An aspartate on a helix of a polyketide cyclase from Natrialbaceae gives this binding site its character, placing a negative charge right beside a patch of leucine and phenylalanine side chains. The binder is a nanobody (VHH). All structures and outcomes described here are predictions from a structural model, plausible but untested by experiment.

Target sequence: MSDDRPVAVTLENRLMSNGYYVTDYEETDGGIDLTYEAVSESETVTSHEVGVVVRTVLTIDDEREDWNPGRLEVTSTTTDGSVRGRWHVEASWFRELAGGLSSLEFSERVLETVRTPLEE

Starting nanobody: DVQLVESGGGLVQPGGSLRLSCAASGRTDALNAMGWFRQAPGKEREFIGAINLFTEYTYYALSEKGRFTISRDNSKNTLYLQMNSLRPEDTAVYYCAADRGTKLRRDTAQYWGQGTLVTVSS

Folding the sequences together gives this model.
């Protein structure tokens, strides 16, 4: 179903369905700086939730002919505000995936950007 | 490399249903798109629908909305096309196609099956 709502609203609604509650959203230079809190058993960001956020963004791209993701910068927090981790996707990685970069290589690149407070 | 094999074509009466299968083998981990086209005699190959294999988003040609459905099995190596309410104008050779990129286009799709004939006639 096509939707004319802002990308921020669509993204927030879909992340909420997965237990990821957006607390801050900012667009800069075509990119997104996103903060969400998670209701999760894990104290640190998981590869599963990285995948959920990335696939949600890419599904919005699939649905909207006139929008493509730029750089995505993400911070995950606990409900009391403690950082669970930070990660990002370069804008070029989204374009490379669309052009034939394998999903495995794309996912490996994104996961390599993950930083948590318990590790470097 | 990648090989695609369609099956499930045959003769069916108007109003009937048919499910086509496309089995993918080889280096299928490199694929980000799969989908279906068809070609009736004397016409150009026509897009039916496709799936983005990473997001699982499916999309269809506007003319086929509501009658045809794309799905996958749990192994994700087999793509299906469910065709309902078939009409004589649906008679065509049906092709499975795939691509490394996330969009499936007739002119750029990298991998094609050899096709399966569907005939809709009383």
């Amino acid at each position: 179903m096509s939707d004319d709502r802002p990308v921020a609203v669509t993204l927030e609604n879909r992340l909420m369905s997965n237990g990821y509650y957006v607390t801050d959203y900012e667009e800069t230079d075509g990119g997104i700086d996103l903060t969400y809190e998670a209701v999760s058993e894990s104290e640190t960001v998981t590869s599963h939730e990285v995948g959920v956020v990335v696939r949600t963004v890419l599904t919005i791209d699939d649905e909207r002919e006139d929008w493509n993701p730029g750089r995505l910068e993400v911070t995950s927090t606990t409900t009391d505000g403690s950082v669970r981790g930070r990660w990002h996707v370069e804008a070029s990685w989204f374009r490379e995936l669309a052009g034939g970069l394998s999903s495995l290589e794309f996912s490996e690149r994104v996961l390599e950007t993950v930083r948590t407070p318990l590790e470097e | 490399d990648v090989q695609l094999v369609e099956s499930g074509g045959g003769l069916v009466q108007p109003g009937g249903s048919l499910r086509l299968s496309c089995a993918a083998s080889g280096r299928t981990d490199a694929l980000n798109a799969m989908g279906w086209f068809r070609q009736a005699p004397g016409k150009e190959r026509e897009f039916i629908g496709a799936i983005n294999l990473f997001t699982e988003y499916t999309y269809y040609a506007l003319s086929e909305k509501g009658r045809f459905t794309i799905s996958r099995d749990n192994s994700k190596n087999t793509l299906y096309l469910q065709m309902n309410s078939l009409r004589p104008e649906d008679t065509a050779v049906y092709y499975c196609a795939a691509d490394r990129g996330t969009k499936l286009r007739r002119d750029t799709a990298q991998y094609w099956g050899q096709g399966t004939l569907v005939t809709v006639s009383s």

Residues are numbered sequentially along each chain, not by an antibody scheme. The aspartate is the target's Asp62, and the nanobody meets it and the neighboring patch with CDR2. CDR1 and CDR3 lie against target residues Leu97 to Leu101, where a helix gives way to a loop. Each round makes one substitution in the running best, which at first is the starting nanobody.

## Round 1: Y57K

Tyr57 in CDR2 rests against the target's Asp62 and Glu63, and Y57K replaces it with lysine. The substitution is computed to be strongly unfavorable, so tyrosine stays. No reliable binding pose emerges. A positive charge looks like a natural partner for acidic residues, but a flexible lysine probably cannot replace the broad surface of the ring.

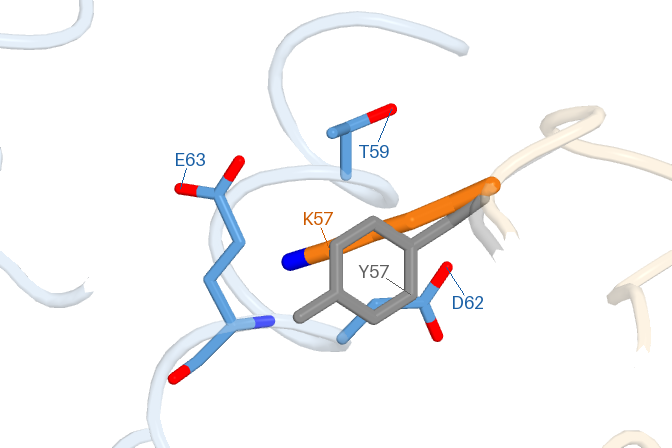
Y57K laid onto the earlier design's pose, with the old side chain in gray, the new one in orange, and target residues Thr59, Asp62 and Glu63 in blue. The close-ups each come from a single predicted structure, whose polar contacts are dashed; the text follows the consensus of the predictions, so the two can differ.

## Round 2: T55S

T55S removes a methyl group from Thr55 in CDR2, which touches the target's Leu58 and hydrogen-bonds to Asp62. This change is computed to be highly unfavorable and is dropped. The model cannot place the variant with confidence. Since serine retains a hydroxyl, the loss probably lies in the methyl, which may both cover Leu58 and orient the hydrogen bond.

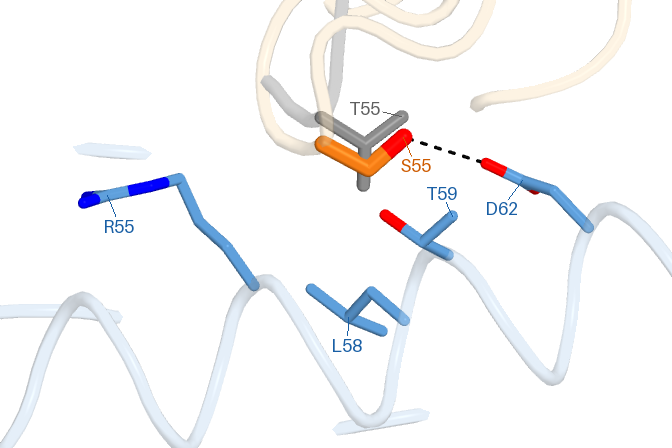
T55S beside target residues Arg55, Leu58, Thr59 and Asp62.

## Round 3: R100P

In CDR3, Arg100 only grazes the target's Leu97 and Gly100, and R100P exchanges it for proline. The exchange is computed to be favorable, and the variant becomes the running best. Proline makes the same faint contacts, so these do not explain the gain. Its ring restricts the backbone and may hold CDR3 in a shape that suits the site.

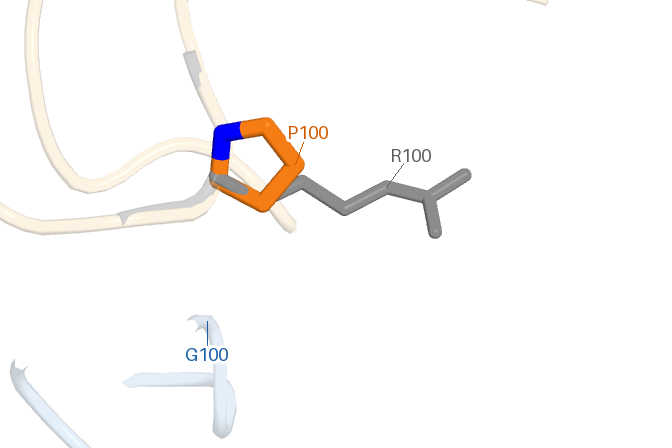
R100P near the target's Gly100.

## Round 4: P100I

P100I puts isoleucine in place of the nanobody's Pro100, which sits just within reach of the target's Leu97 and Gly100. The computed effect is very unfavorable, and proline is retained. The variant has no dependable pose. Isoleucine is branched close to the backbone and lacks proline's constraint, so it may alter the path of the loop.

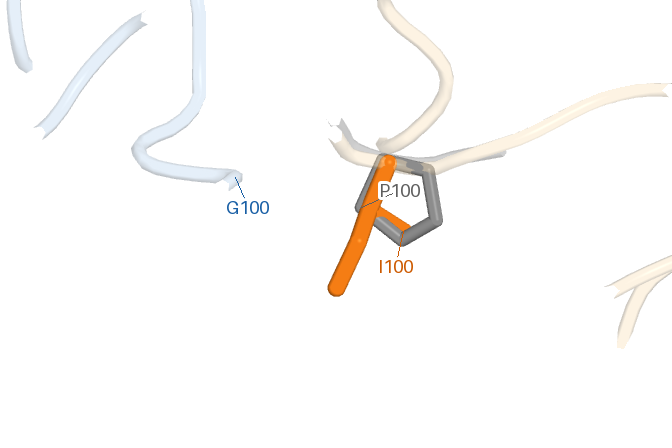
P100I with the target's Gly100.

## Round 5: P100L

The same Pro100, lightly touching the target's Leu97 and Gly100, now becomes leucine. P100L is also computed to be strongly unfavorable, leaving the running best unchanged. Leucine does settle against the target's Gly100, which suggests that loop shape matters more at this position than closer contact.

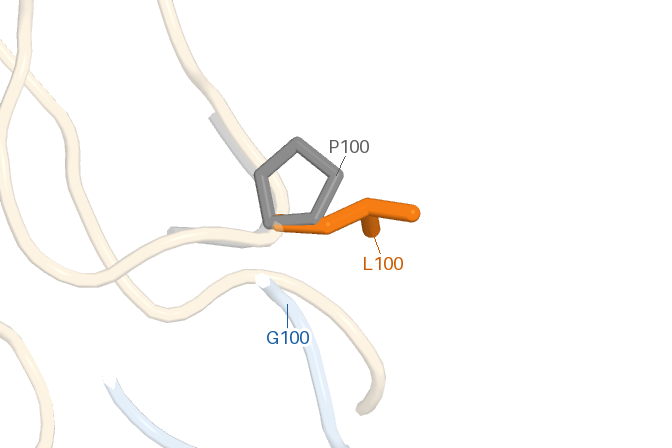
P100L next to the target's Gly100.

## Round 6: F54I

Phe54 in CDR2 nestles among the target's Arg55, Leu58, Leu97, Ser103 and Phe106. Replacing it with isoleucine is computed to be unfavorable by a wide margin, and phenylalanine stays. Ile54 reaches only Leu97 and Ser103. Although still hydrophobic, it appears too short to span the patch between the target's helices as the ring does.

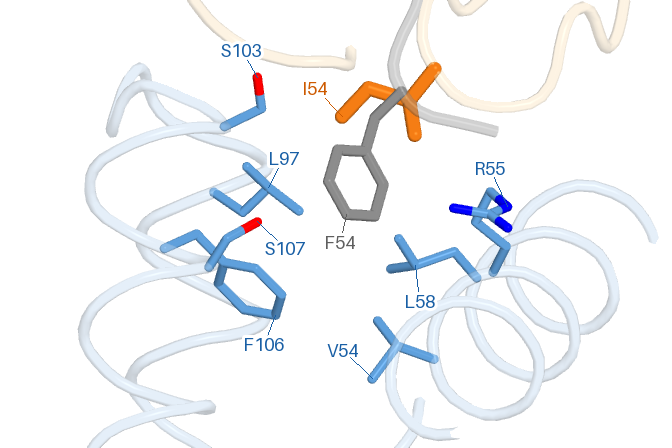
F54I among target residues Val54, Arg55, Leu58, Leu97, Ser103, Phe106 and Ser107.

## Round 7: N52K

Asn52 in CDR2 lies against the target's Asp62 and hydrogen-bonds to it. N52K, which introduces lysine, is computed to be highly unfavorable and is set aside. The model finds no convincing arrangement for the complex. Lysine could form a salt bridge in principle, but it is probably too long for a spot where a short amide already reaches the aspartate.

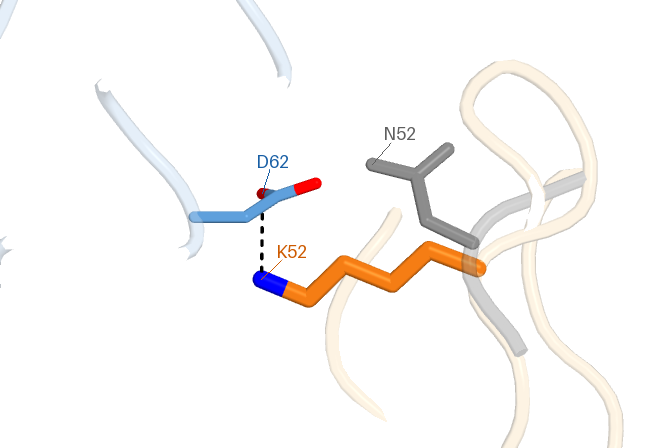
N52K beside the target's Asp62.

## Round 8: T55L

T55L installs leucine at the nanobody's Thr55, which contacts the target's Leu58 and donates a hydrogen bond to Asp62. The result is computed to be very unfavorable, so threonine remains. The variant's placement is uncertain. Leucine has no hydroxyl for Asp62 and may crowd the helix, and together with T55S this suggests a need for both the hydroxyl and the methyl of threonine.

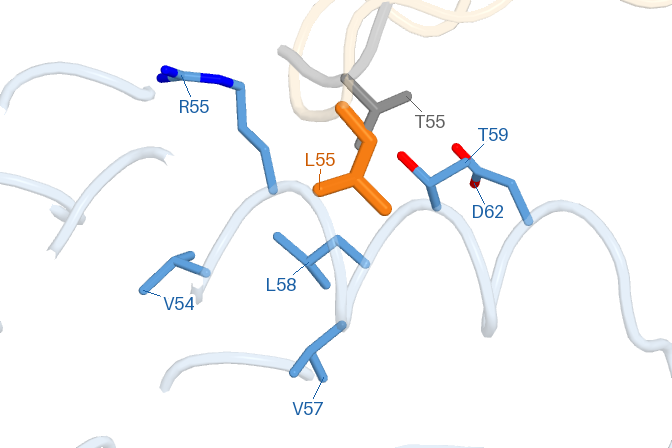
T55L laid onto the earlier design's pose, with target residues including Arg55, Leu58, Thr59 and Asp62.

## Round 9: G101R

Gly101 in CDR3 skims the target from Leu97 to Gly100, and G101R gives it a long, charged side chain. This substitution is computed to be favorable and joins R100P in the running best. Arg101 lies against the target's Ala98 and Gly99. No salt bridge appears, so the benefit plausibly comes from covering the end of the helix, perhaps helped by a less flexible backbone.

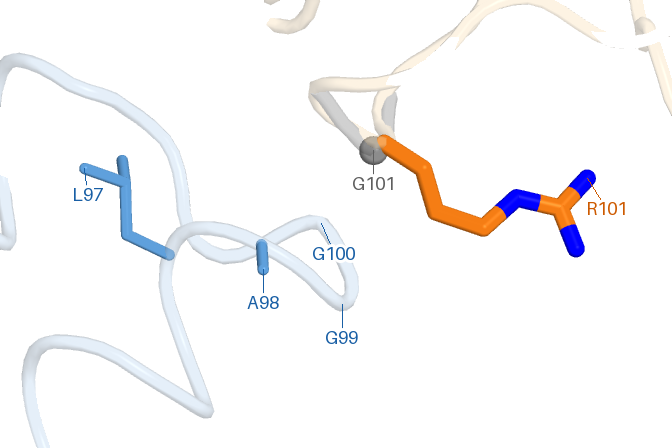
G101R alongside target residues Leu97, Ala98, Gly99 and Gly100.

## Round 10: P100R

With Arg101 in place, P100R restores the nanobody's original arginine where Pro100 brushes the target's Leu97 and Gly100. The reversal is computed to be unfavorable, and proline is kept. Arg100 now touches the target's Gly100 and hydrogen-bonds to its backbone. That proline still ranks higher again points to an effect on loop conformation.

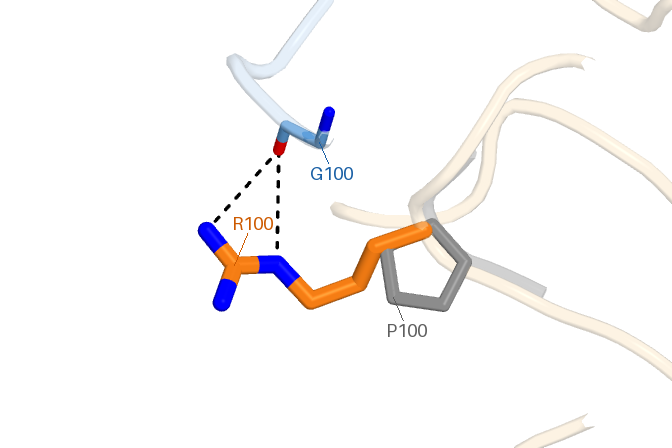
P100R near the target's Gly100.

## Round 11: F54Q

F54Q places glutamine where the nanobody's Phe54 meets the target's Arg55, Leu58, Leu97, Ser103 and Phe106. It is computed to be strongly unfavorable and goes no further. No trustworthy pose is obtained. A flexible, polar amide is probably a poor substitute for an aromatic ring on this largely nonpolar surface.

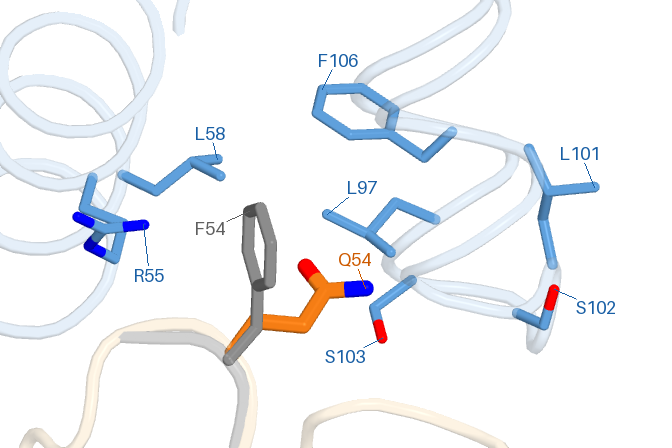
F54Q laid onto the earlier design's pose, with target residues including Arg55, Leu58, Leu97, Ser103 and Phe106.

## Round 12: N52H

Histidine replaces the nanobody's Asn52, a hydrogen-bond partner of the target's Asp62. The computed outcome is highly unfavorable, so asparagine stays. The model does not settle on a clear binding mode. Histidine can donate a hydrogen bond, but like lysine it is larger than asparagine, which suggests that size and geometry are tightly limited here.

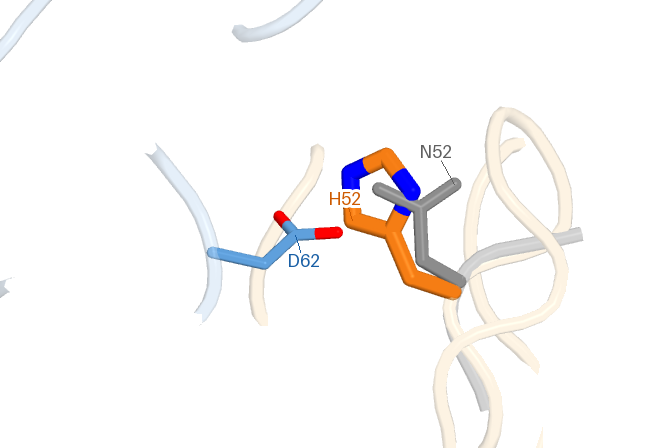
N52H laid onto the earlier design's pose, beside the target's Asp62.

## Round 13: R101V

Arg101 in CDR3 covers the target's Ala98 and Gly99, and R101V shortens it to valine. The shorter side chain is computed to be unfavorable, and the running best keeps arginine. Val101 holds on to Gly99 but loses Ala98, consistent with the idea that reach is useful at this position.

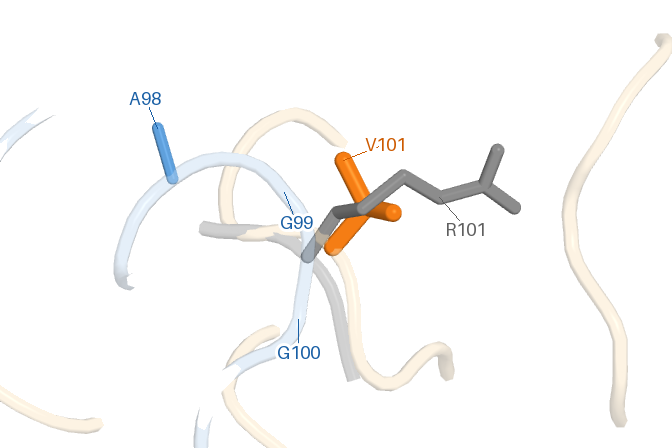
R101V with target residues Ala98, Gly99 and Gly100.

## Round 14: Y57H

In the running best, Tyr57 leans on the target's Thr59 as well as Asp62 and Glu63. Swapping it for histidine is computed to be very unfavorable, and the swap is not kept. His57 touches the same residues, so the contacts alone do not account for the drop. The smaller, more polar ring may cover the helix less effectively.

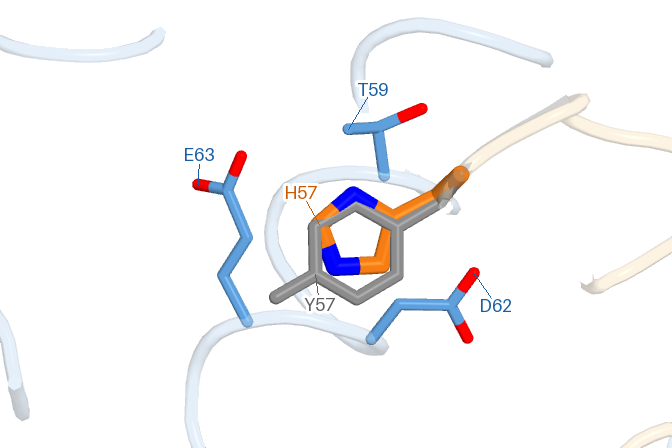
Y57H against target residues Thr59, Asp62 and Glu63.

## Round 15: N32Q

Asn32 in CDR1 hydrogen-bonds to the backbone of the target's Leu101, and N32Q lengthens it by a methylene group. The extension is computed to be strongly unfavorable, so asparagine remains. Gln32 keeps that bond, adds one to the backbone of the target's Leu97 and rests against that residue, none of which explains the loss. The longer side chain may fit only with strain, or by shifting nearby loops.

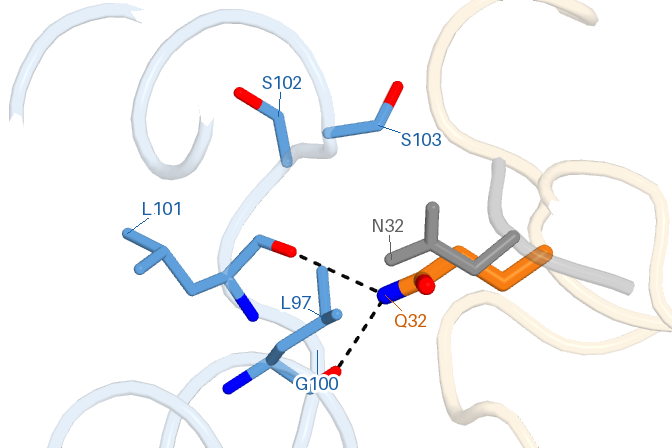
N32Q near target residues Leu97, Gly100, Leu101, Ser102 and Ser103.

## Round 16: Y57R

Y57R brings arginine to the spot where the nanobody's Tyr57 contacts the target's Thr59, Asp62 and Glu63. Computed to be highly unfavorable, it leaves the running best as it is. The variant cannot be positioned reliably. As with lysine, a complementary charge apparently does not make up for losing a large aromatic ring.

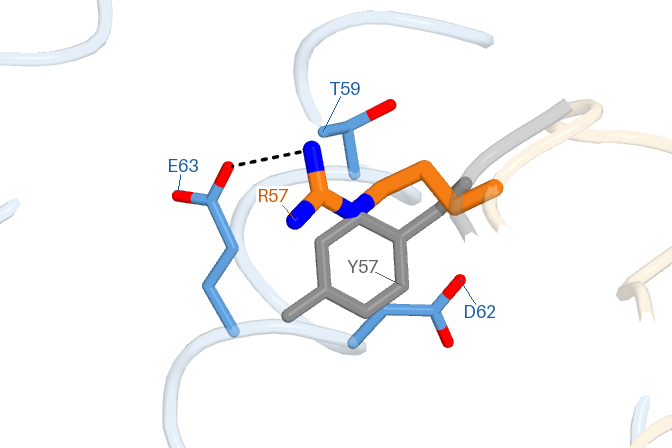
Y57R beside target residues Thr59, Asp62 and Glu63.

## Round 17: F54V

Valine takes the place of the nanobody's Phe54, whose ring touches the target's Arg55, Leu58, Leu97, Ser103 and Phe106. F54V is computed to be very unfavorable, and phenylalanine is retained. The predicted complex is too uncertain to read contacts from. Valine is smaller even than isoleucine and probably leaves much of the patch uncovered.

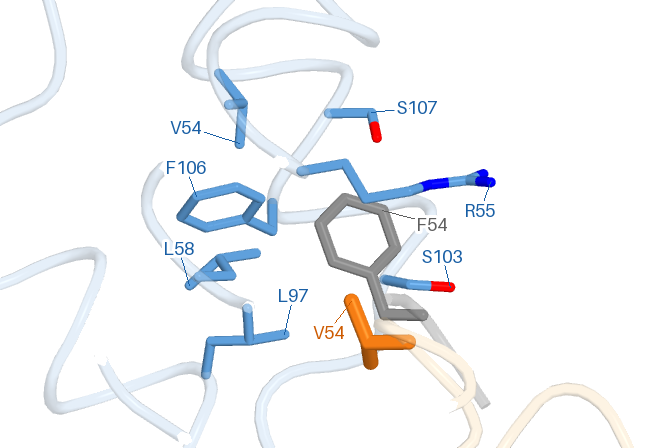
F54V among target residues Val54, Arg55, Leu58, Leu97, Ser103, Phe106 and Ser107.

## The overall best and what the predictions favor

The best design of the series carries R100P and G101R. It is computed to be far more favorable than the starting nanobody, and its interface is predicted with moderate confidence.

Final nanobody: DVQLVESGGGLVQPGGSLRLSCAASGRTDALNAMGWFRQAPGKEREFIGAINLFTEYTYYALSEKGRFTISRDNSKNTLYLQMNSLRPEDTAVYYCAADPRTKLRRDTAQYWGQGTLVTVSS

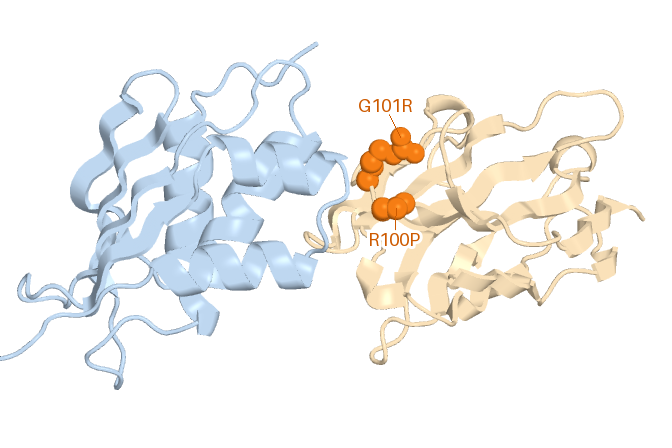
The whole final complex, with the target in pale blue, the nanobody in pale orange, and the side chains changed by R100P and G101R as orange spheres.

In these predictions, CDR2 carries much of the interface. The model favors an aromatic ring at binder position 54, where phenylalanine spans the target's Leu58, Leu97 and Phe106. Around the target's Asp62 it favors compact, neutral hydrogen-bond donors, Asn52 and Thr55, with the broad ring of Tyr57 lying along the same helix. In CDR1, the short amide of Asn32 suits the backbone of the target's Leu101.

In CDR3, the predictions favor proline at position 100, probably for loop shape, and a long side chain such as arginine at 101 to cover the target's Ala98 and Gly99. The binder's Thr102 touches the target's Leu97 and Ala98 and forms a backbone-to-backbone hydrogen bond with Ala98, though no round tests its side chain.

The predictions argue against lysine or arginine chosen simply to match the acidic helix, against smaller or more polar replacements for the aromatic rings, against resizing the short hydrogen-bonding residues, and against isoleucine or leucine at binder position 100. On this target, predicted binding appears to depend more on side chains that fit closely than on added charge or extra contacts.